The target is a DUF5071 domain-containing protein from Chitinophaga, and the sequence used here may be just one domain of it. Its binding site spans several helices and their neighboring loops, mixing aromatic and aliphatic side chains with charged ones.

Target sequence: MKRYLPKQKLDMEAVEYLQTCNFADIRQDVPALLEWLQDLNWMVGDGIGDYLRPHVNEIKEDILPILLSDDDQWKYGIVICLLYTTTVKLDEAYLPVLQRMAADPVGEEKDWELDEWAEKILRKQV

The starting design is a 63-residue minibinder that meets the site mainly through its second helix.

Starting sequence: SEELYREARELIEELAGRPDPPRKTVRKLAAAYMIIKREGTDVSVEELRAALEEAQRKRAELN

Predicted structure:
């Protein structure tokens, strides 16, 4: 098991070690890291967010399937920890799903306020 | 203020530690906390205060 992969939701040692890793060396494990944004893993998730946030465009192939899924709680974690909080201008690939969420929220997206958060993200791109 | 941040963190930990945590409430408060840590604007502080007040109301309902 890789040292930078949390073993449980309070594994801050793994998260601290992750901060020292080169992105290229951990790129293959980004899907595993994104899973920690799915639930009430806020301490571990905060640190994972800090690490991945500069790389949101480099990992769009791992993020987009989540935004296109029906796991609205996971979408919320992705939006808050990565897409809203990044200072990087988002790749155009993100725009269609964000525009759909803002204009036509489905499932539990409205309950998670994903329409409002998507609108905020889109306003930051202009 | 640092007092607002400490109250938010403490309430997040308290509610998340319950046997049946109020998941949306806790996650929204945690979201506000994480955003203010990065932005630090007056708007972000008001959002954190509002989320904290909502979580406090939820705690009262559960007690």
């Amino acid at each position: 098991m890789k040292r930078y992969l949390p073993k449980q939701k309070l594994d801050m040692e793994a998260v601290e070690y992750l901060q020292t890793c080169n992105f290229a060396d951990i790129r293959q494990d980004v899907p595993a890291l994104l899973e920690w944004l799915q639930d009430l893993n806020w301490m571990v998730g905060d640190g994972i967010g800090d690490y991945l946030r500069p790389h949101v465009n480099e990992i769009k192939e791992d993020i987009l399937p989540i935004l296109l899924s029906d796991d609205d709680q996971w979408k919320y974690g992705i939006v808050i920890c990565l897409l809203y909080t990044t200072t990087v201008k988002l790749d155009e690939a993100y725009l269609p799903v964000l525009q759909r969420m803002a204009a036509d929220p489905v499932g539990e997206e409205k309950d998670w306020e994903l329409d409002e958060w998507a609108e905020k993200i889109l306003r930051k791109q202009v | 203020s640092e007092e607002l941040y400490r109250e938010a963190r403490e309430l997040i930990e308290e509610l998340a530690g319950r046997p049946d945590p109020p998941r949306k409430t806790v996650r929204k408060l945690a979201a506000a906390y994480m955003i203010i840590k990065r932005e630090g604007t007056d708007v972000s502080v008001e959002e954190l205060r509002a989320a904290l007040e909502e979580a406090q109301r939820k705690r009262a309902e559960l007690n």

Every structure and outcome below is computed, so each is a plausible estimate and none is a measurement. Each candidate edits the best design so far and is compared with it, and edits carry forward only when the candidate takes its place.

## Positions 27 and 34

What does R27A + M34I do in helix 2? Predicted binding is stronger, and this becomes the best design so far. The binder's Arg27 hydrogen-bonds to the target backbone at Leu37, Gln38 and Gln73. Alanine gives up those bonds but still rests against the target's Tyr76 and Trp112. At position 34, methionine lies against the target's Asp46 and Cys81, whereas isoleucine meets Ile80. Compact nonpolar groups may suit this surface, though neither edit can be credited alone.

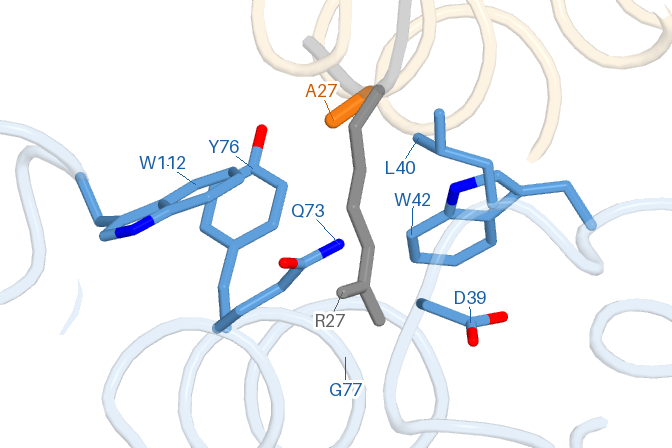
R27A near the target's Asp39, Gln73, Tyr76 and Trp112, with the old side chain gray, the new one orange and target residues blue. Each close-up shows one of several predicted models, with close polar atoms joined by dashes; the text counts only contacts that most of the models share.

## Positions 10 and 45

How does E10A + V45I, in helices 1 and 3, fare? The calculation is essentially indifferent, so the pair is left behind. Neither position touches the target consistently, before or after. A new backbone hydrogen bond between the binder's Arg23 and the target's Asn41 brings no evident advantage.

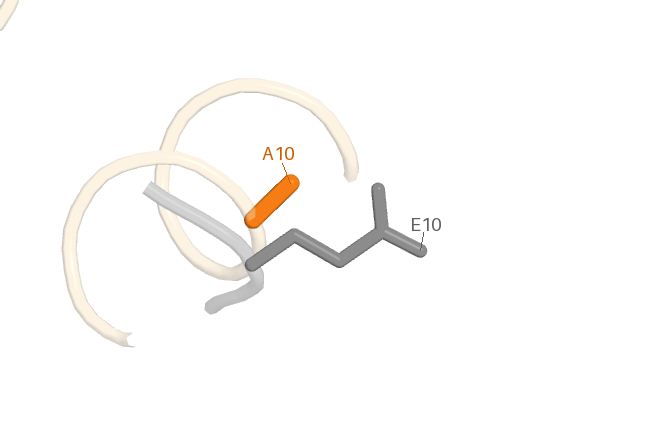
E10A, with no target residue near enough to draw.

## Position 13

What happens with E13P in helix 1? It outperforms in silico by a wide margin and becomes the best design so far, keeping R27A + M34I. Glu13 only grazes the target's Met43, and proline makes no lasting contact. Elsewhere, the binder's Arg23 gains hydrogen bonds with the target's Asn41 and Gln73, and the binder's Glu53 settles against Met43, while the binder's Arg38 loses its salt bridge to the target's Asp50. Proline restricts the backbone and often bends helices, so it may act indirectly, by changing how the binder sits.

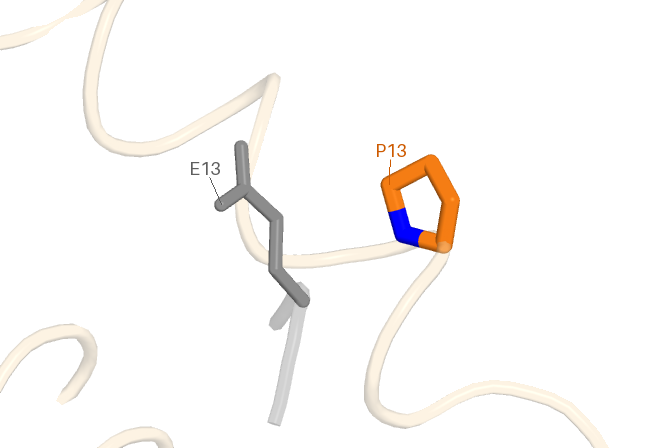
E13P, with the old binder overlaid on the new pose and no target residue near enough to draw.

## Positions 28 and 57

Is there room for K28W + R57W, in helices 2 and 3? The calculation strongly disfavors the pair and finds no reliable placement for the binder. Beforehand, Lys28 just brushes the target's Tyr76, and Arg57 lies against its Leu10 and Met43. Crowding by the large rings is plausible, but either edit could be responsible.

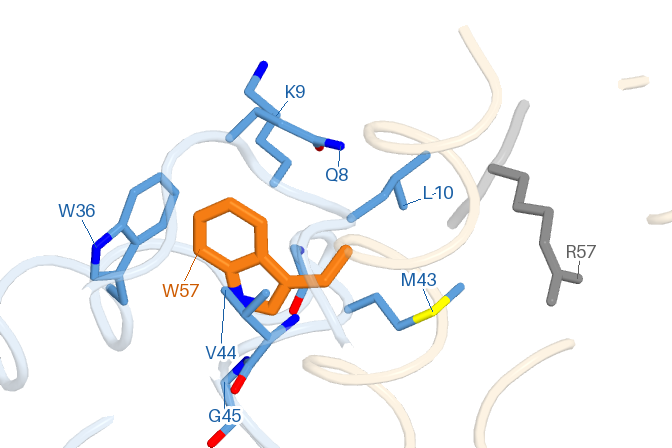
R57W overlaid on the earlier design's pose, near the target's Lys9, Leu10, Trp42 and Met43.

## Position 60

What does A60L change in helix 3? Predicted binding is weaker. Alanine sits against the target's Leu10, and leucine keeps that contact while also reaching Lys9. The extra contact does not pay, perhaps because a small side chain lets the helix lie closer to this loop.

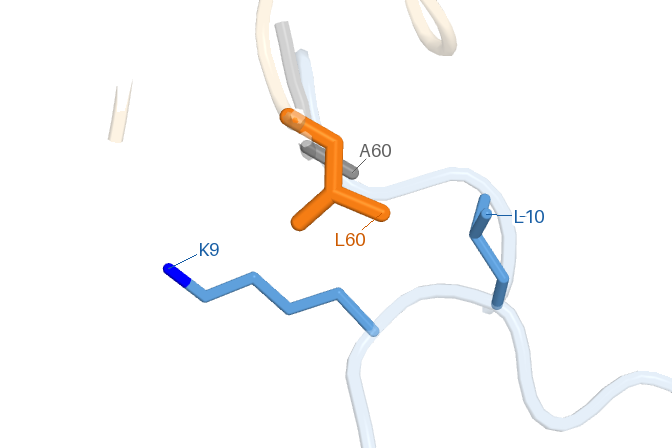
A60L beside the target's Lys9 and Leu10.

## Position 35

Does I35V matter in helix 2? Predicted binding hardly moves, and isoleucine stays. Both residues nestle against the target's Ile80, Tyr84 and Trp117, and in this candidate the binder's Glu39 also hydrogen-bonds to Tyr84. The hydrophobic patch seems to accept either branched side chain.

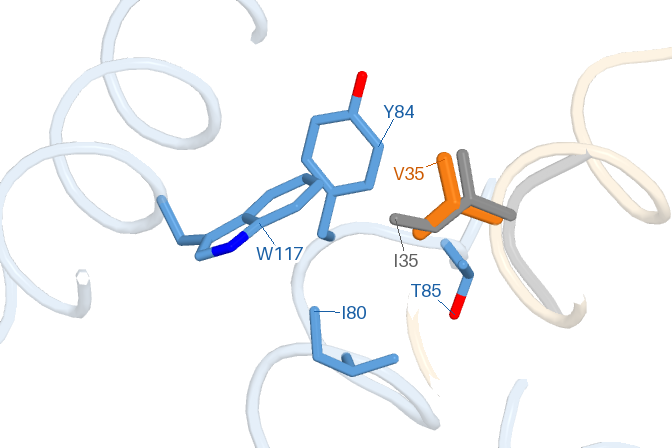
I35V among the target's Ile80, Tyr84, Thr85 and Trp117.

## Positions 27 and 57

What comes of A27I + R57W? The candidate underperforms in silico. Ala27 now touches only the target's Trp112, while isoleucine also reaches Leu40, Asn41 and Tyr76. Trp57 keeps arginine's contacts with the target's Leu10 and Met43, but the binder's Arg59 loses its hydrogen bond to Asn41. Added bulk may shift the fit at either position. Since Trp57 can be placed here, it probably does not explain the K28W + R57W result by itself.

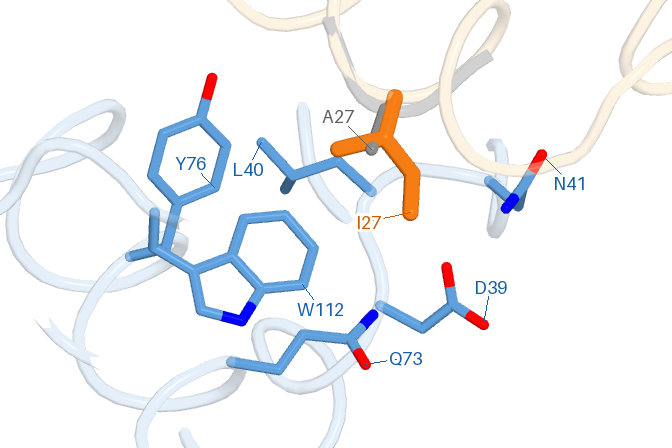
A27I near the target's Leu40, Asn41, Tyr76 and Trp112.

## Position 31

How does the site respond to A31F in helix 2? The edit is predicted to destabilize the complex severely, leaving no dependable pose. Alanine's methyl group fits against the target's Tyr76 and Ile80. A phenyl ring probably needs more room than they allow and pushes the helix away.

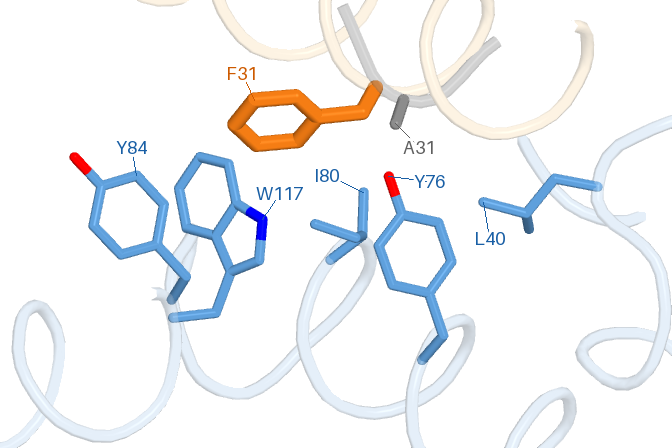
A31F near the target's Leu40, Tyr76, Ile80, Tyr84 and Trp117.

## Positions 53 and 57

What is the effect of E53Q + R57H in helix 3? The candidate performs about equally in silico and is not adopted. Gln53 still leans on the target's Met43, and His57 on Leu10 and Met43. The binder's Asn63 adds a backbone hydrogen bond with the target's Lys9. These positions seem to supply packing that does not require the original pair of charges.

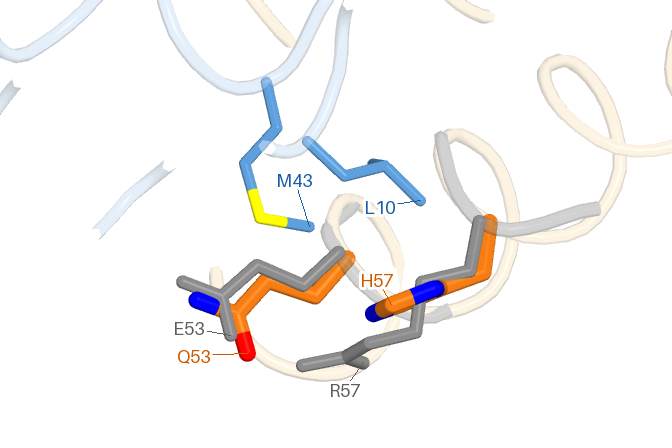
E53Q + R57H beside the target's Leu10 and Met43.

## Positions 34 and 53

How does I34M + E53K compare? Predicted binding is much weaker. Ile34 contacts the target's Asp46 and Ile80, while the restored methionine trades Ile80 for Leu40 and Cys81. Lys53 scarcely reaches the target's Met43, against which glutamate packs. Either loss could matter, as could the charge reversal.

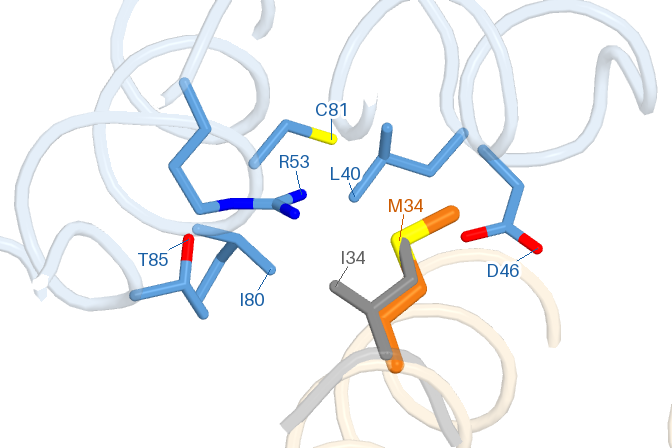
I34M near the target's Leu40, Asp46, Ile80 and Cys81.

## Position 39

What follows from E39L in helix 2? It is heavily disfavored by the calculation. Neither side chain holds a steady contact with the target. The binder's Arg59 loses its hydrogen bond to the target's Asn41, while the binder's Lys28 gains one to the backbone of Asp111. These distant changes do not clearly explain so large an effect.

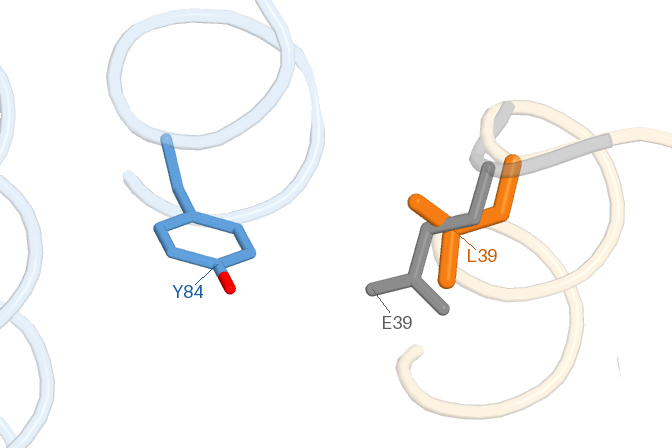
E39L near the target's Tyr84.

## Positions 27 and 35

Can helix 2 take A27L + I35K? The pair underperforms badly in silico, and the binder's placement becomes uncertain. Leucine adds bulk where alanine meets the target's Trp112. Lysine brings a charge to where isoleucine packs against the target's Ile80, Tyr84 and Trp117. Crowding and burial of a charge are both reasonable explanations, and this candidate cannot separate them.

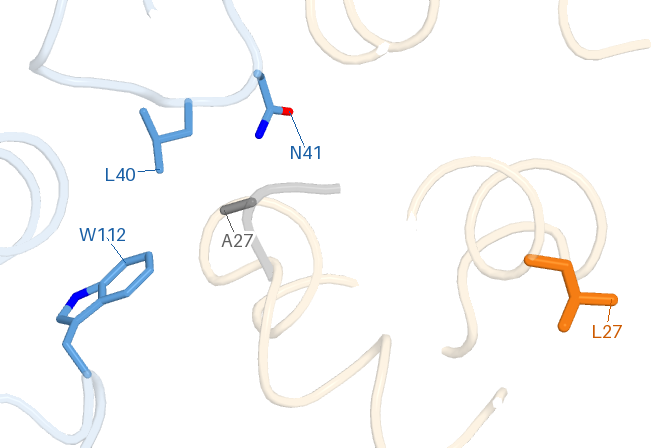
A27L overlaid on the earlier design's pose, near the target's Leu40, Asn41 and Trp112.

## Tyrosine at position 56

What does Q56Y do in helix 3? A large destabilization of the complex is predicted. Like glutamine, tyrosine hydrogen-bonds to the backbone of the target's Leu40 and lies against Asn41 and Met43. Yet the binder's Arg23, Ala30 and Glu53 lose their contacts with the target's Gln73, Leu40 and Met43, respectively, while others form, including one between the binder's Leu4 and the target's Trp117. The ring may keep the local bond only by displacing the rest of the binder.

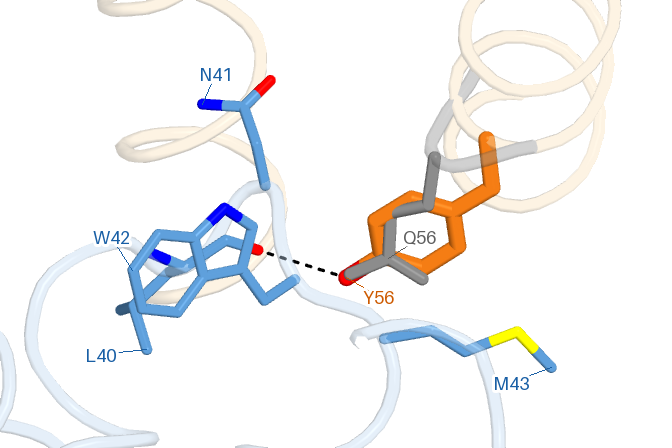
Q56Y beside the target's Leu40, Asn41, Trp42 and Met43.

## Isoleucine at position 56

How about Q56I? Predicted binding is far weaker than with glutamine. Isoleucine cannot make the side-chain hydrogen bond to the target's Leu40 and touches only Met43. The binder's Ile34, Glu53 and Arg59 also lose contacts, although its Arg38 regains the salt bridge to the target's Asp50. Taken with tyrosine, this suggests that the position needs both a hydrogen-bond donor and a suitable shape.

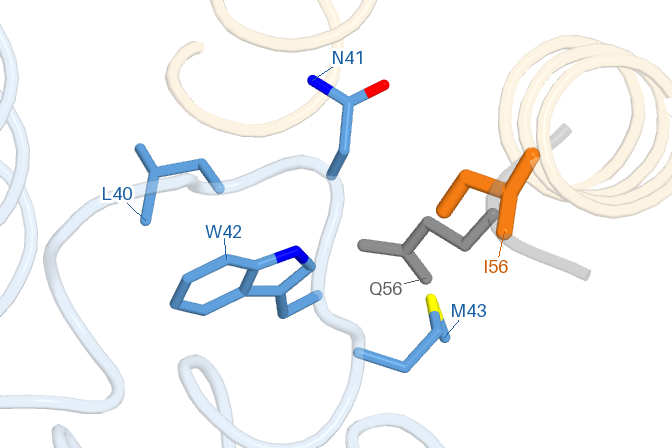
Q56I beside the target's Leu40, Asn41, Trp42 and Met43.

## Positions 28 and 34

Where does K28E + I34A lead? The calculation disfavors it sharply and settles on no trustworthy pose. Alanine removes most of the side chain that meets the target's Asp46 and Ile80. Glutamate reverses the charge of Lys28, which in the starting design pairs with the target's Glu113. Lost packing, repulsion or both could be at work.

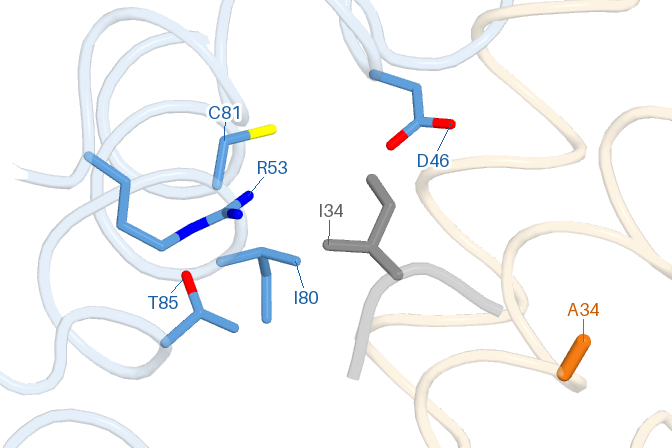
I34A overlaid on the earlier design's pose, near the target's Asp46, Ile80 and Cys81.

## Position 53

Does E53D make a difference in helix 3? Predicted stability is about the same, and glutamate is retained. The shorter aspartate keeps the charge and still rests on the target's Met43, so this contact appears to tolerate a small change in length.

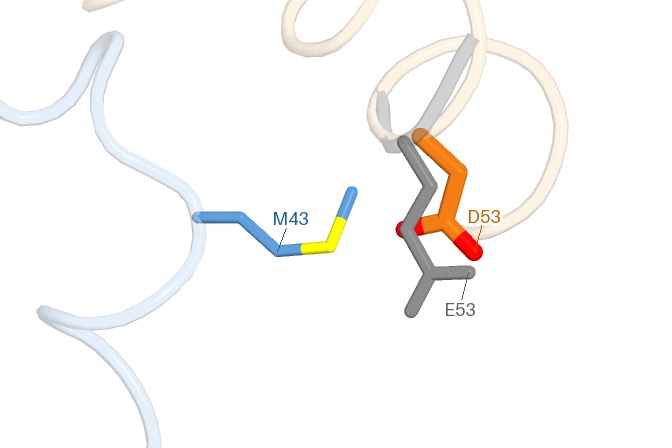
E53D beside the target's Met43.

## Another residue at position 39

What does the calculation make of E39K? The edit is predicted to destabilize the complex greatly. Lysine, like glutamate, has no persistent target contact. The binder's Arg23 loses its hydrogen bond to the target's Gln73, and the binder's Arg38 gains one to the backbone of Thr85. Since leucine also fares poorly here, glutamate may contribute through its charge or through the bond to the target's Tyr84 seen in some designs, but the contacts leave this unresolved.

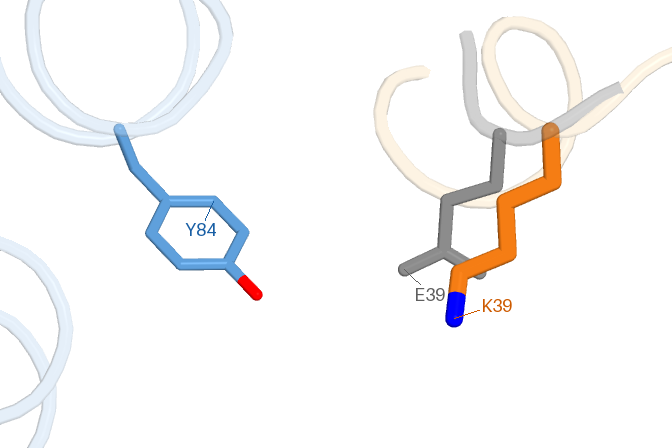
E39K near the target's Tyr84.

## Positions 26 and 31

What results from V26S + A31W in helix 2? The candidate greatly underperforms in silico, with no convincing bound arrangement. Serine replaces a valine that packs against the target's Asn41, and tryptophan replaces the alanine facing its Tyr76 and Ile80. The A31F result makes crowding at position 31 a likely cause, though serine may contribute.

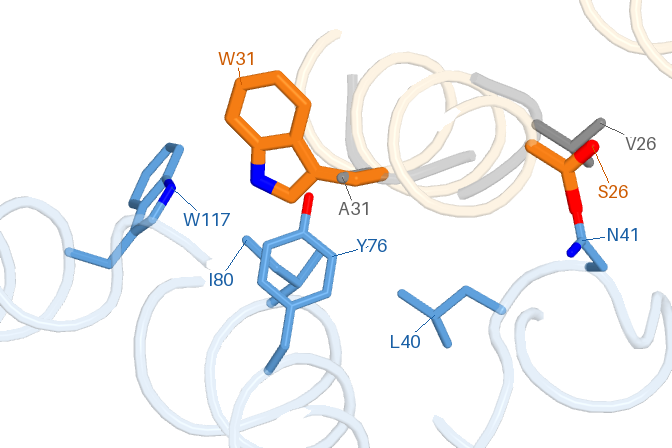
V26S + A31W near the target's Leu40, Asn41, Tyr76, Ile80 and Trp117.

## Positions 56 and 59

How does helix 3 handle Q56R + R59Y? Predicted binding drops steeply. Arg56 keeps glutamine's contacts and adds a salt bridge to the target's Asp46. Tyr59 still lies on the target's Asn41, but its hydrogen bond goes to Asp39, where arginine's goes to Asn41. Meanwhile, the binder's Lys37 loses its salt bridges to the target's Asp46 and Asp50, and the binder's Ile34 leaves Ile80. Arg56 may compete with Lys37 for Asp46, although its effect cannot be separated from that of Tyr59.

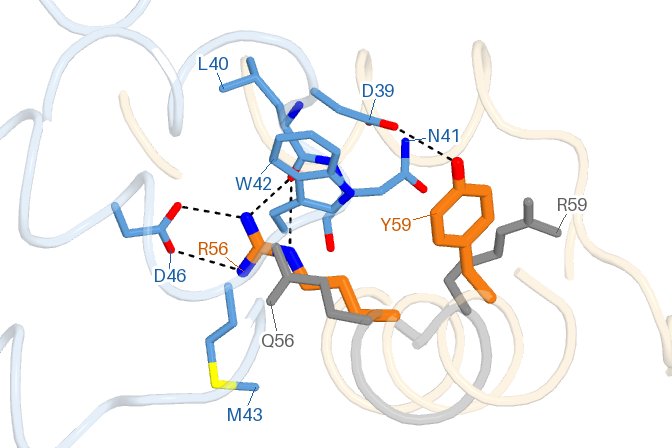
Q56R + R59Y near the target's Asp39, Leu40, Asn41, Met43 and Asp46.

## What the target wants

The best design overall carries E13P + R27A + M34I. Its predicted binding is much stronger than that of the starting design, and its interface is modelled with confidence.

Final sequence: SEELYREARELIPELAGRPDPPRKTVAKLAAAYIIIKREGTDVSVEELRAALEEAQRKRAELN

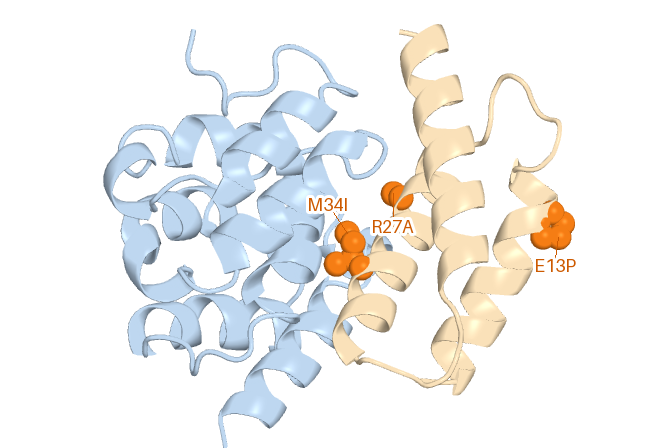
The whole final complex, with the target pale blue, the binder pale orange and the side chains that differ from the start as orange spheres.

On helix 2, the predictions favor compact nonpolar side chains against the target's Tyr76, Ile80, Tyr84, Trp112 and Trp117. That means alanine at binder position 31 and isoleucine or valine at 35, and probably alanine at 27 and isoleucine at 34, whose effects are seen only in paired edits. Polar contacts flank this core. The binder's Arg23 engages the target's Asp39, Asn41 and Gln73, and the binder's Lys37 pairs with Asp46 and Asp50, though neither binder residue is tested directly.

On helix 3, the predictions favor glutamine at 56, bonded to the backbone of the target's Leu40, and alanine at 60 against its Leu10. The binder's Arg59 bonds to the target's Asn41. Positions 53 and 57, beside the target's Met43, tolerate some polar replacements. Pro13 and Glu39 are also favored in the binder, despite making no steady contact.

The changes to avoid, by these predictions, are aromatic rings at 31, leucine at 60, tyrosine or isoleucine at 56, and leucine or lysine at 39. Paired edits also suggest caution with bulk at 27, a charge at 35 and replacement of Lys28. On this target, an added contact is no guarantee of stronger predicted binding, especially when neighboring contacts are lost to make it.